Mutating a minibinder against a bacterial DUF4160 protein

The target was a bacterial DUF4160 domain-containing protein.

Target sequence: MPFELKIPPPWRSQGWKVKVRDRERVEPPHVTILHKTTAWRLELRGGEFLDREPDPGRVPHQVIDWVRQNIEVFRSNWDRMYPENPLASRRPDCEDDESQEK

Starting binder sequence: SIKERARIVLENYGDEENPKIKYSVAKDVAEEFIKLLKEEGKEEKAKKFEKFLKDMNENPEDERYFEVFIRLLEELL

This is the structural model for those sequences.
Amino acid sequence: MPFELKIPPPWRSQGWKVKVRDRERVEPPHVTILHKTTAWRLELRGGEFLDREPDPGRVPHQVIDWVRQNIEVFRSNWDRMYPENPLASRRPDCEDDESQEK
Amino acid sequence: SIKERARIVLENYGDEENPKIKYSVAKDVAEEFIKLLKEEGKEEKAKKFEKFLKDMNENPEDERYFEVFIRLLEELL
């Protein structure tokens, strides 16, 4: 079941939604910004967009700022929904996997 | 593609309950899909969305139009 944090007015009434989707098991941790026919992925470690298309410039900066201001909520829910790919695990080029070896 | 756009709309708004969001989404998505379907030469499917817009705007307080909208999107898949 996806997790949604409802974005405040006026963006909510314009159809903007922000979700941790439940189909992202192998993807980098991210939240999805949705508007009508369009979806953008914002990664949860650094808060940057994952894709060039669709153009992130189409997302109002207030929506982006709100997502970033609430990023810990999305991070916590990503870890709950994807226990086999949590934020604490290392990125593919990360140091943490080696630091767990003794 | 119009199929992927339809999937996004269904995932995002399929269980939407807010009347303002339902109307705004149904209107804007139907207008977009009419344009796309006509560009692909799919005039009969475009006419279904045109009829939908007319019917919705004649009685927007009857939110059952949104069930019709969902079915039209599903037919695109």

All structures and outcomes here came from computation, not from experiment.

The first trial was E11D+Y13T: probably a far worse binder than the start, which served as the reference. On the binder's first helix, E11 had formed a salt bridge with target R21, while Y13 lay against target G15, K17 and K36. The variant could not be placed reliably. Both side chains got shorter, so lost reach was a plausible cause.

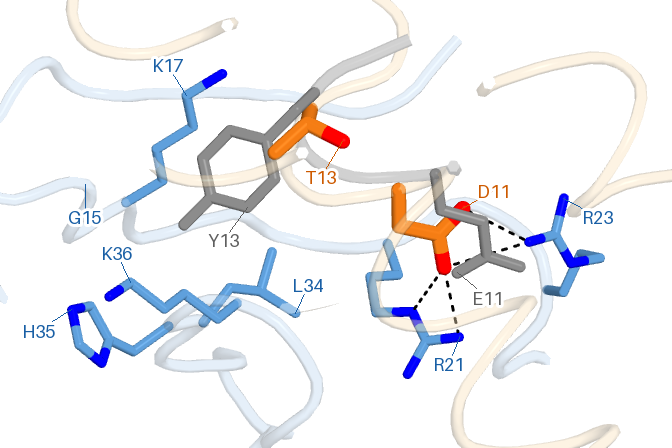
E11D+Y13T near target G15, K17, R21 and K36, with old side chains gray, new ones orange and target residues blue. The close-ups each come from a single predicted structure, whose polar contacts are dashed; the text counts only contacts that most of the models share.

I8V+D28Y+E32N was thought to leave the binder much less able to bind. I8 had rested on target T37 and T38. From the second helix, D28 had paired with target K36 and E32 had hydrogen-bonded to target T37. No dependable binding mode emerged. Tyrosine cannot replace aspartate's charge, though any of the mutations could have been responsible.

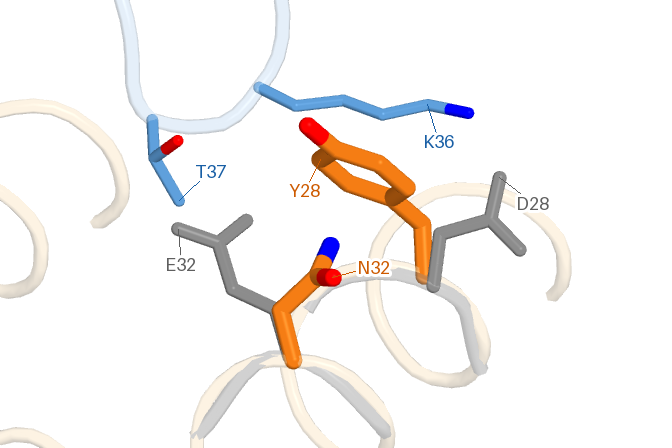
D28Y and E32N, overlaid on the earlier design's pose, with target K36 and T37.

The predicted affinity of E11R+E32P came out far behind the reference. The docking was uncertain, but chemistry suggested reasons: arginine put a positive charge where E11 had met target R21, and proline tends to disrupt a helix.

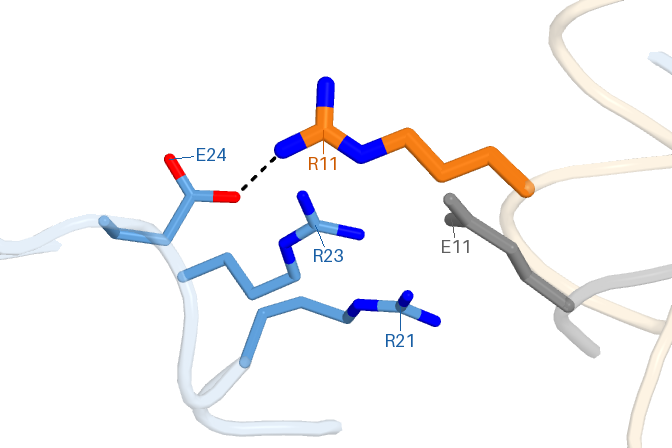
E11R with target R21, R23 and E24.

Y13H+I21V made for a much worse binder in the model. H13 kept a hydrogen bond to the backbone of target K36, but lost tyrosine's bond to the target G15 backbone and its packing on K17 and K36. V21, on the second helix, still touched target S13 as isoleucine had, so the smaller ring at 13 seemed the likelier culprit.

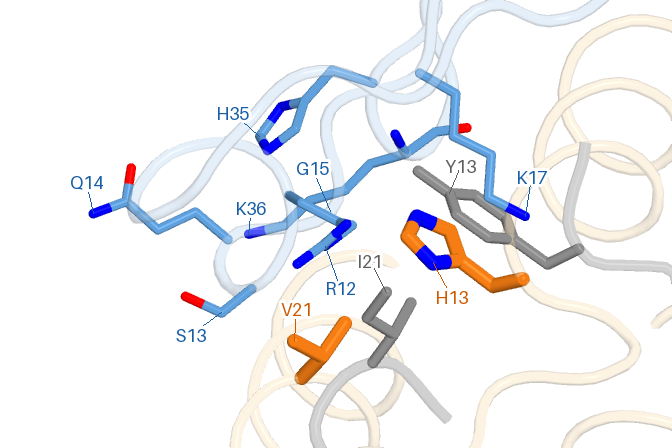
Y13H+I21V with target S13, G15, K17 and K36.

I8V+E32R was predicted to bind far worse. Valine trimmed the side chain covering target T37 and T38, and arginine reversed a charge beside a lysine- and arginine-rich surface. Without a trustworthy complex, those effects could not be separated.

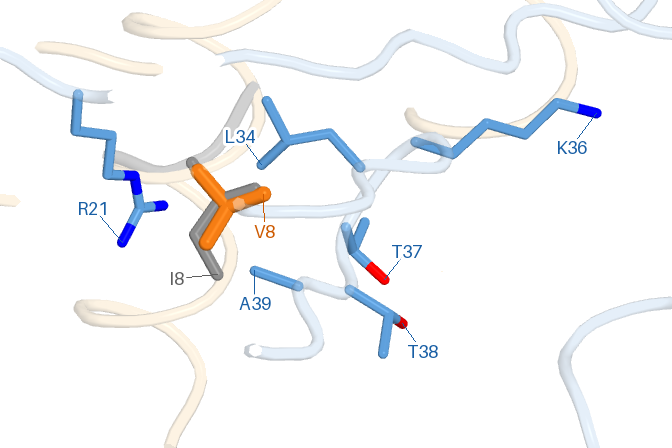
I8V with target L34, T37, T38 and A39.

Upon I21M+V29T+E32Q, the complex was expected to form much less readily, and its geometry was unresolved. I21 had sat against target S13, and V29 and E32 against target T37. A more flexible residue at 21, a more polar one at 29 or the lost charge at 32 might each have hurt.

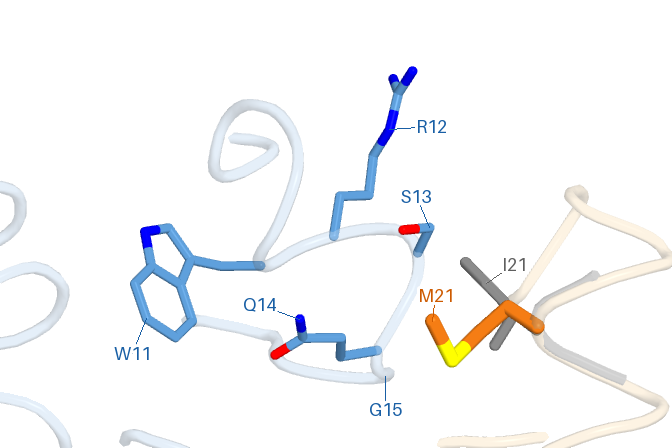
I21M, superimposed on the earlier design's pose, with target R12, S13 and Q14.

Next came Y13W+S24Q: probably a much weaker binder. Y13 had hydrogen-bonded to the backbone of target G15 and K36, and S24, on the second helix, had also bonded to K36. Neither replacement held a lasting contact, suggesting that the larger side chains fitted poorly. Gains elsewhere, including a salt bridge from binder loop residue D15 to target K19, did not compensate.

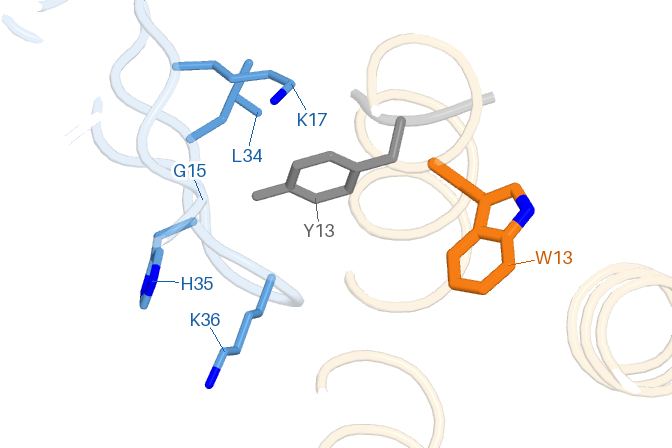
Y13W with target G15, K17 and K36.

R5H+E32K was thought to leave the binder less able to bind. H5, on the first helix, still leaned on target T37. K32 kept a hydrogen bond to that threonine but lost glutamate's packing. That loss, or the added positive charge facing a basic patch, may have contributed.

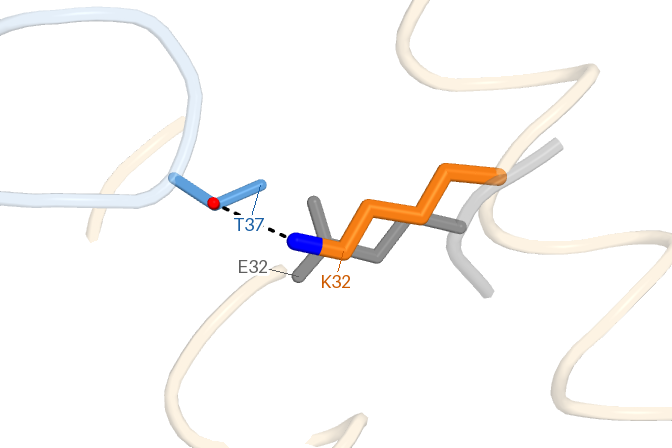
E32K with target T37.

The computed affinity of I8T+Y13W+I21D fell far behind, with no convincing placement on the target. Polar residues replaced the isoleucines that had touched target T37, T38 and S13, and the tyrosine hydroxyl was gone again. Weaker nonpolar packing was a reasonable but unproven explanation.

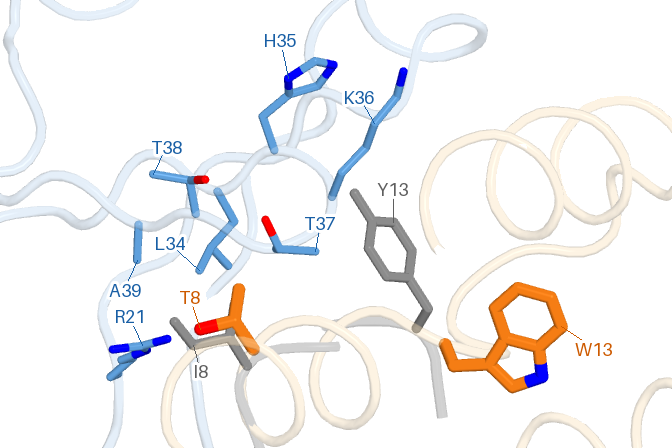
I8T and Y13W with target L34, K36, T37 and T38.

R5K+K27R made for a better predicted binder and became the reference. K5 lay against target T37 just as arginine had, and position 27, on the second helix, had no persistent target contact either way. Both swaps preserved charge, and the contacts did not explain the gain.

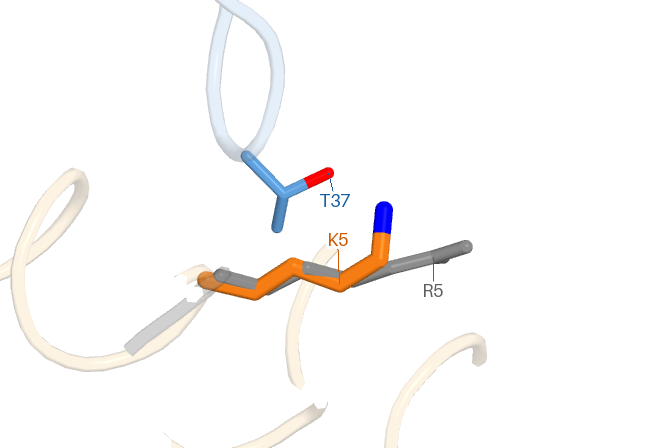
R5K with target T37.

P19E+V25N, both on the second helix, was predicted to bind worse. Position 19 stayed off the target, and N25 touched target K36 as valine had. Nearby, however, binder Y13 lost its packing on target K17 and its bond to the K36 backbone, and binder N12 lost a bond to target K19. Despite added contacts from binder I8 and E11, this hinted at an unfavorable shift in seating.

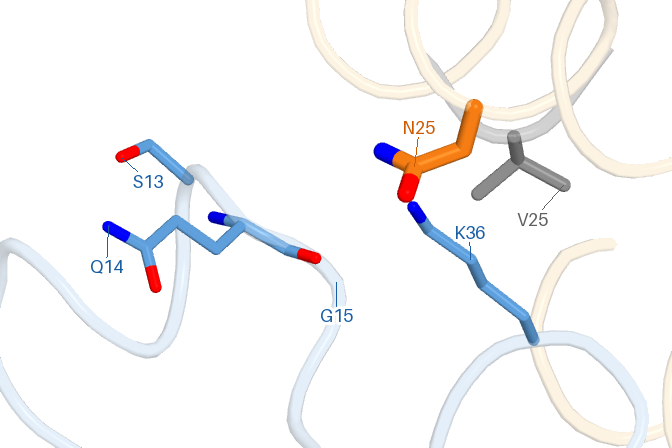
V25N with target S13, G15 and K36.

With V9A+E11D+P19E, the complex was expected to form far less readily. V9, on the first helix, had packed against target T37, which alanine only grazed. D11 kept the salt bridge to target R21 and added one to R23, and E19 made no contact. Binder S24 and V25 also let go of target K36. Looser packing around K36 and T37 may have outweighed the extra charge pairing.

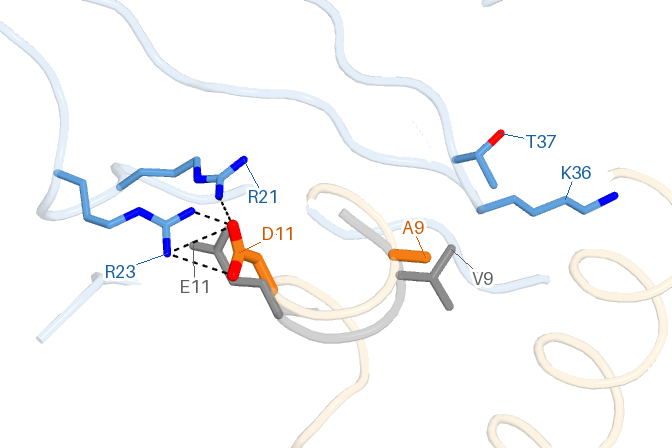
E11D and V9A with target R21, R23, K36 and T37.

Then came E4R+E11D: probably a better binder, and the new reference. Position 4, on the first helix, made no stable contact before or after. D11 gave up the salt bridge to target R21 and only brushed K19 and R21. The contacts left the gain unexplained, but the bridge was evidently dispensable here, and E11D may not have driven the earlier losses.

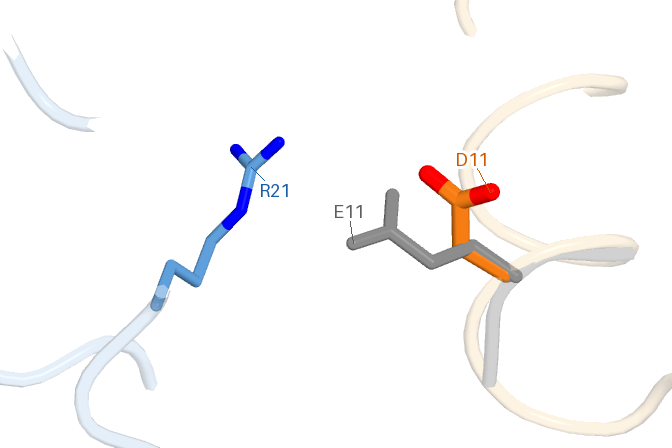
E11D with target R21.

S24N+E32R was thought to leave the binder far less able to bind. N24 traded serine's hydrogen bond to target K36 for one to the target S13 backbone, and binder V25 came off K36. R32 still touched target T37 but lost the hydrogen bond and sat near target R58. Repulsion there would fit the other losses involving a basic residue at 32, though none of those mutations was tried alone.

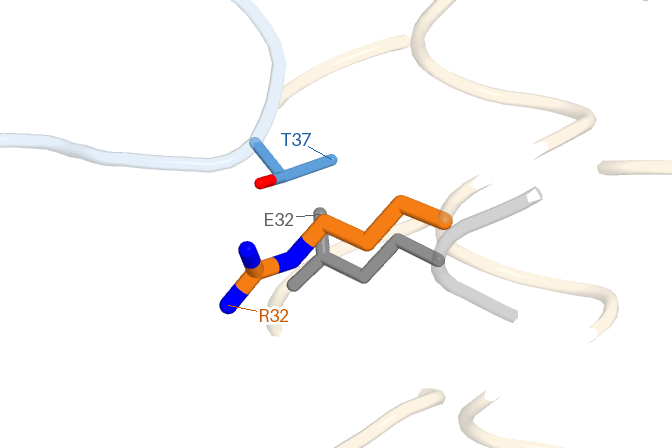
E32R with target T37.

The predicted affinity of D11F+N12A+E32D came out ahead, and it became the reference. Where D11 had hardly reached the target, F11 nestled against target P2, K19, R21, T32 and L34, and its backbone hydrogen-bonded to K19. An aromatic ring suits such a surface, because lysine and arginine have long nonpolar stems. N12 had bonded to target K19 and touched L34; A12 kept the L34 contact and bonded through backbone to target K17 and K19. These gains apparently outweighed D32 nearly leaving target T37, and binder S24 and V25 releasing target K36.

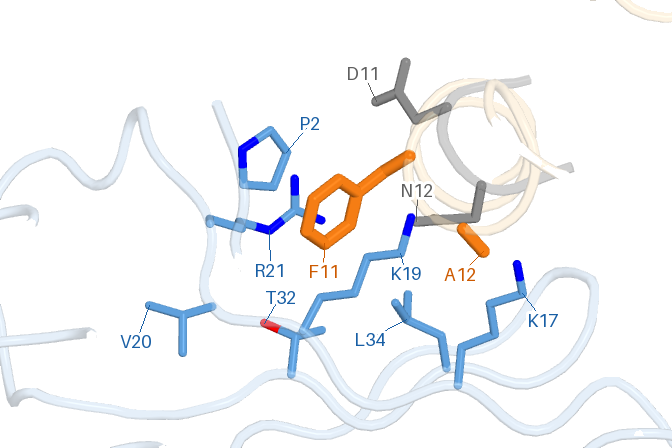
D11F and N12A with target P2, K17, K19, R21, T32 and L34.

F11D+A12N made for a far worse binder in the model. D11 exchanged the ring's broad packing for a salt bridge to target R23, and N12 bonded to target K19 but not K17. Binder D15 also lost its salt bridge to target K19. Because D32 remained, this reversal credited the previous gain to positions 11 and 12, without separating the two.

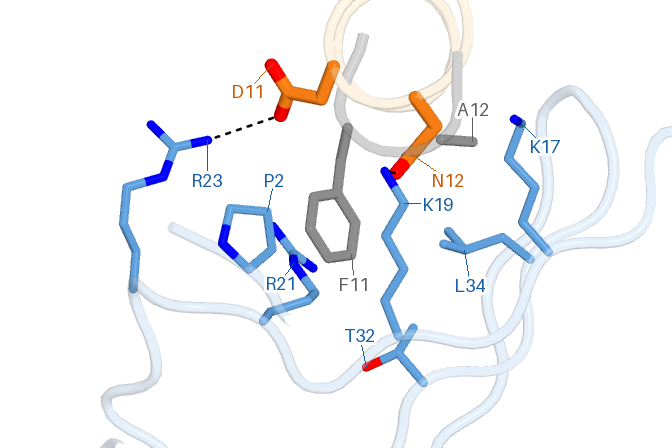
F11D+A12N with target P2, K17, K19, R21, R23 and L34.

The best design overall came from the D11F+N12A+E32D trial and carried E4R+R5K+E11F+N12A+K27R+E32D relative to the start. It was predicted to bind far better than the start, with a confidently modelled interface.

Final binder sequence: SIKRKARIVLFAYGDEENPKIKYSVARDVAEDFIKLLKEEGKEEKAKKFEKFLKDMNENPEDERYFEVFIRLLEELL

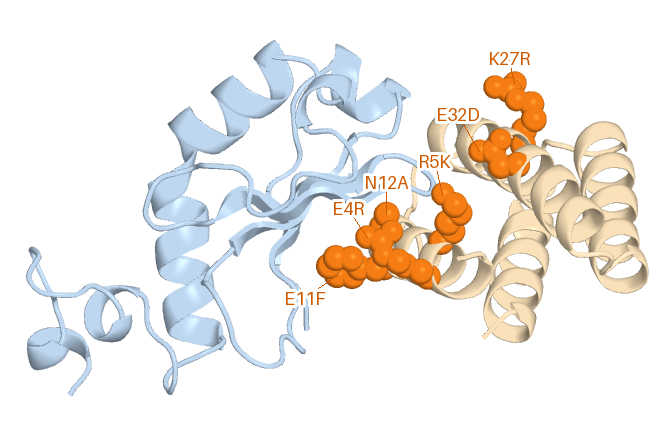
The final complex, with the target pale blue, the binder pale orange and side chains that differ from the start as orange spheres.

The predictions favored an aromatic residue at binder position 11, covering the target patch around P2, K19, R21, T32 and L34, paired with a small residue at 12 and backbone hydrogen bonds to target K17 and K19. They favored tyrosine at 13, against target G15, K17 and K36, as every variant replacing it fared much worse. The best design also kept nonpolar I8, V9, V29 and F33 around target T37, with K5 alongside, and I21 against target R12 and S13. Its acidic D15, E16 and D28 paired with target K19, K17 and K36, respectively.

The changes to avoid, with the caveat that all were tried in combination, were smaller or more polar residues at those nonpolar positions, larger ones at 24, loss of the acid at 28, and proline or a positive charge at 32. At position 11, the predictions preferred broad packing to a salt bridge, despite the target's nearby positive charges.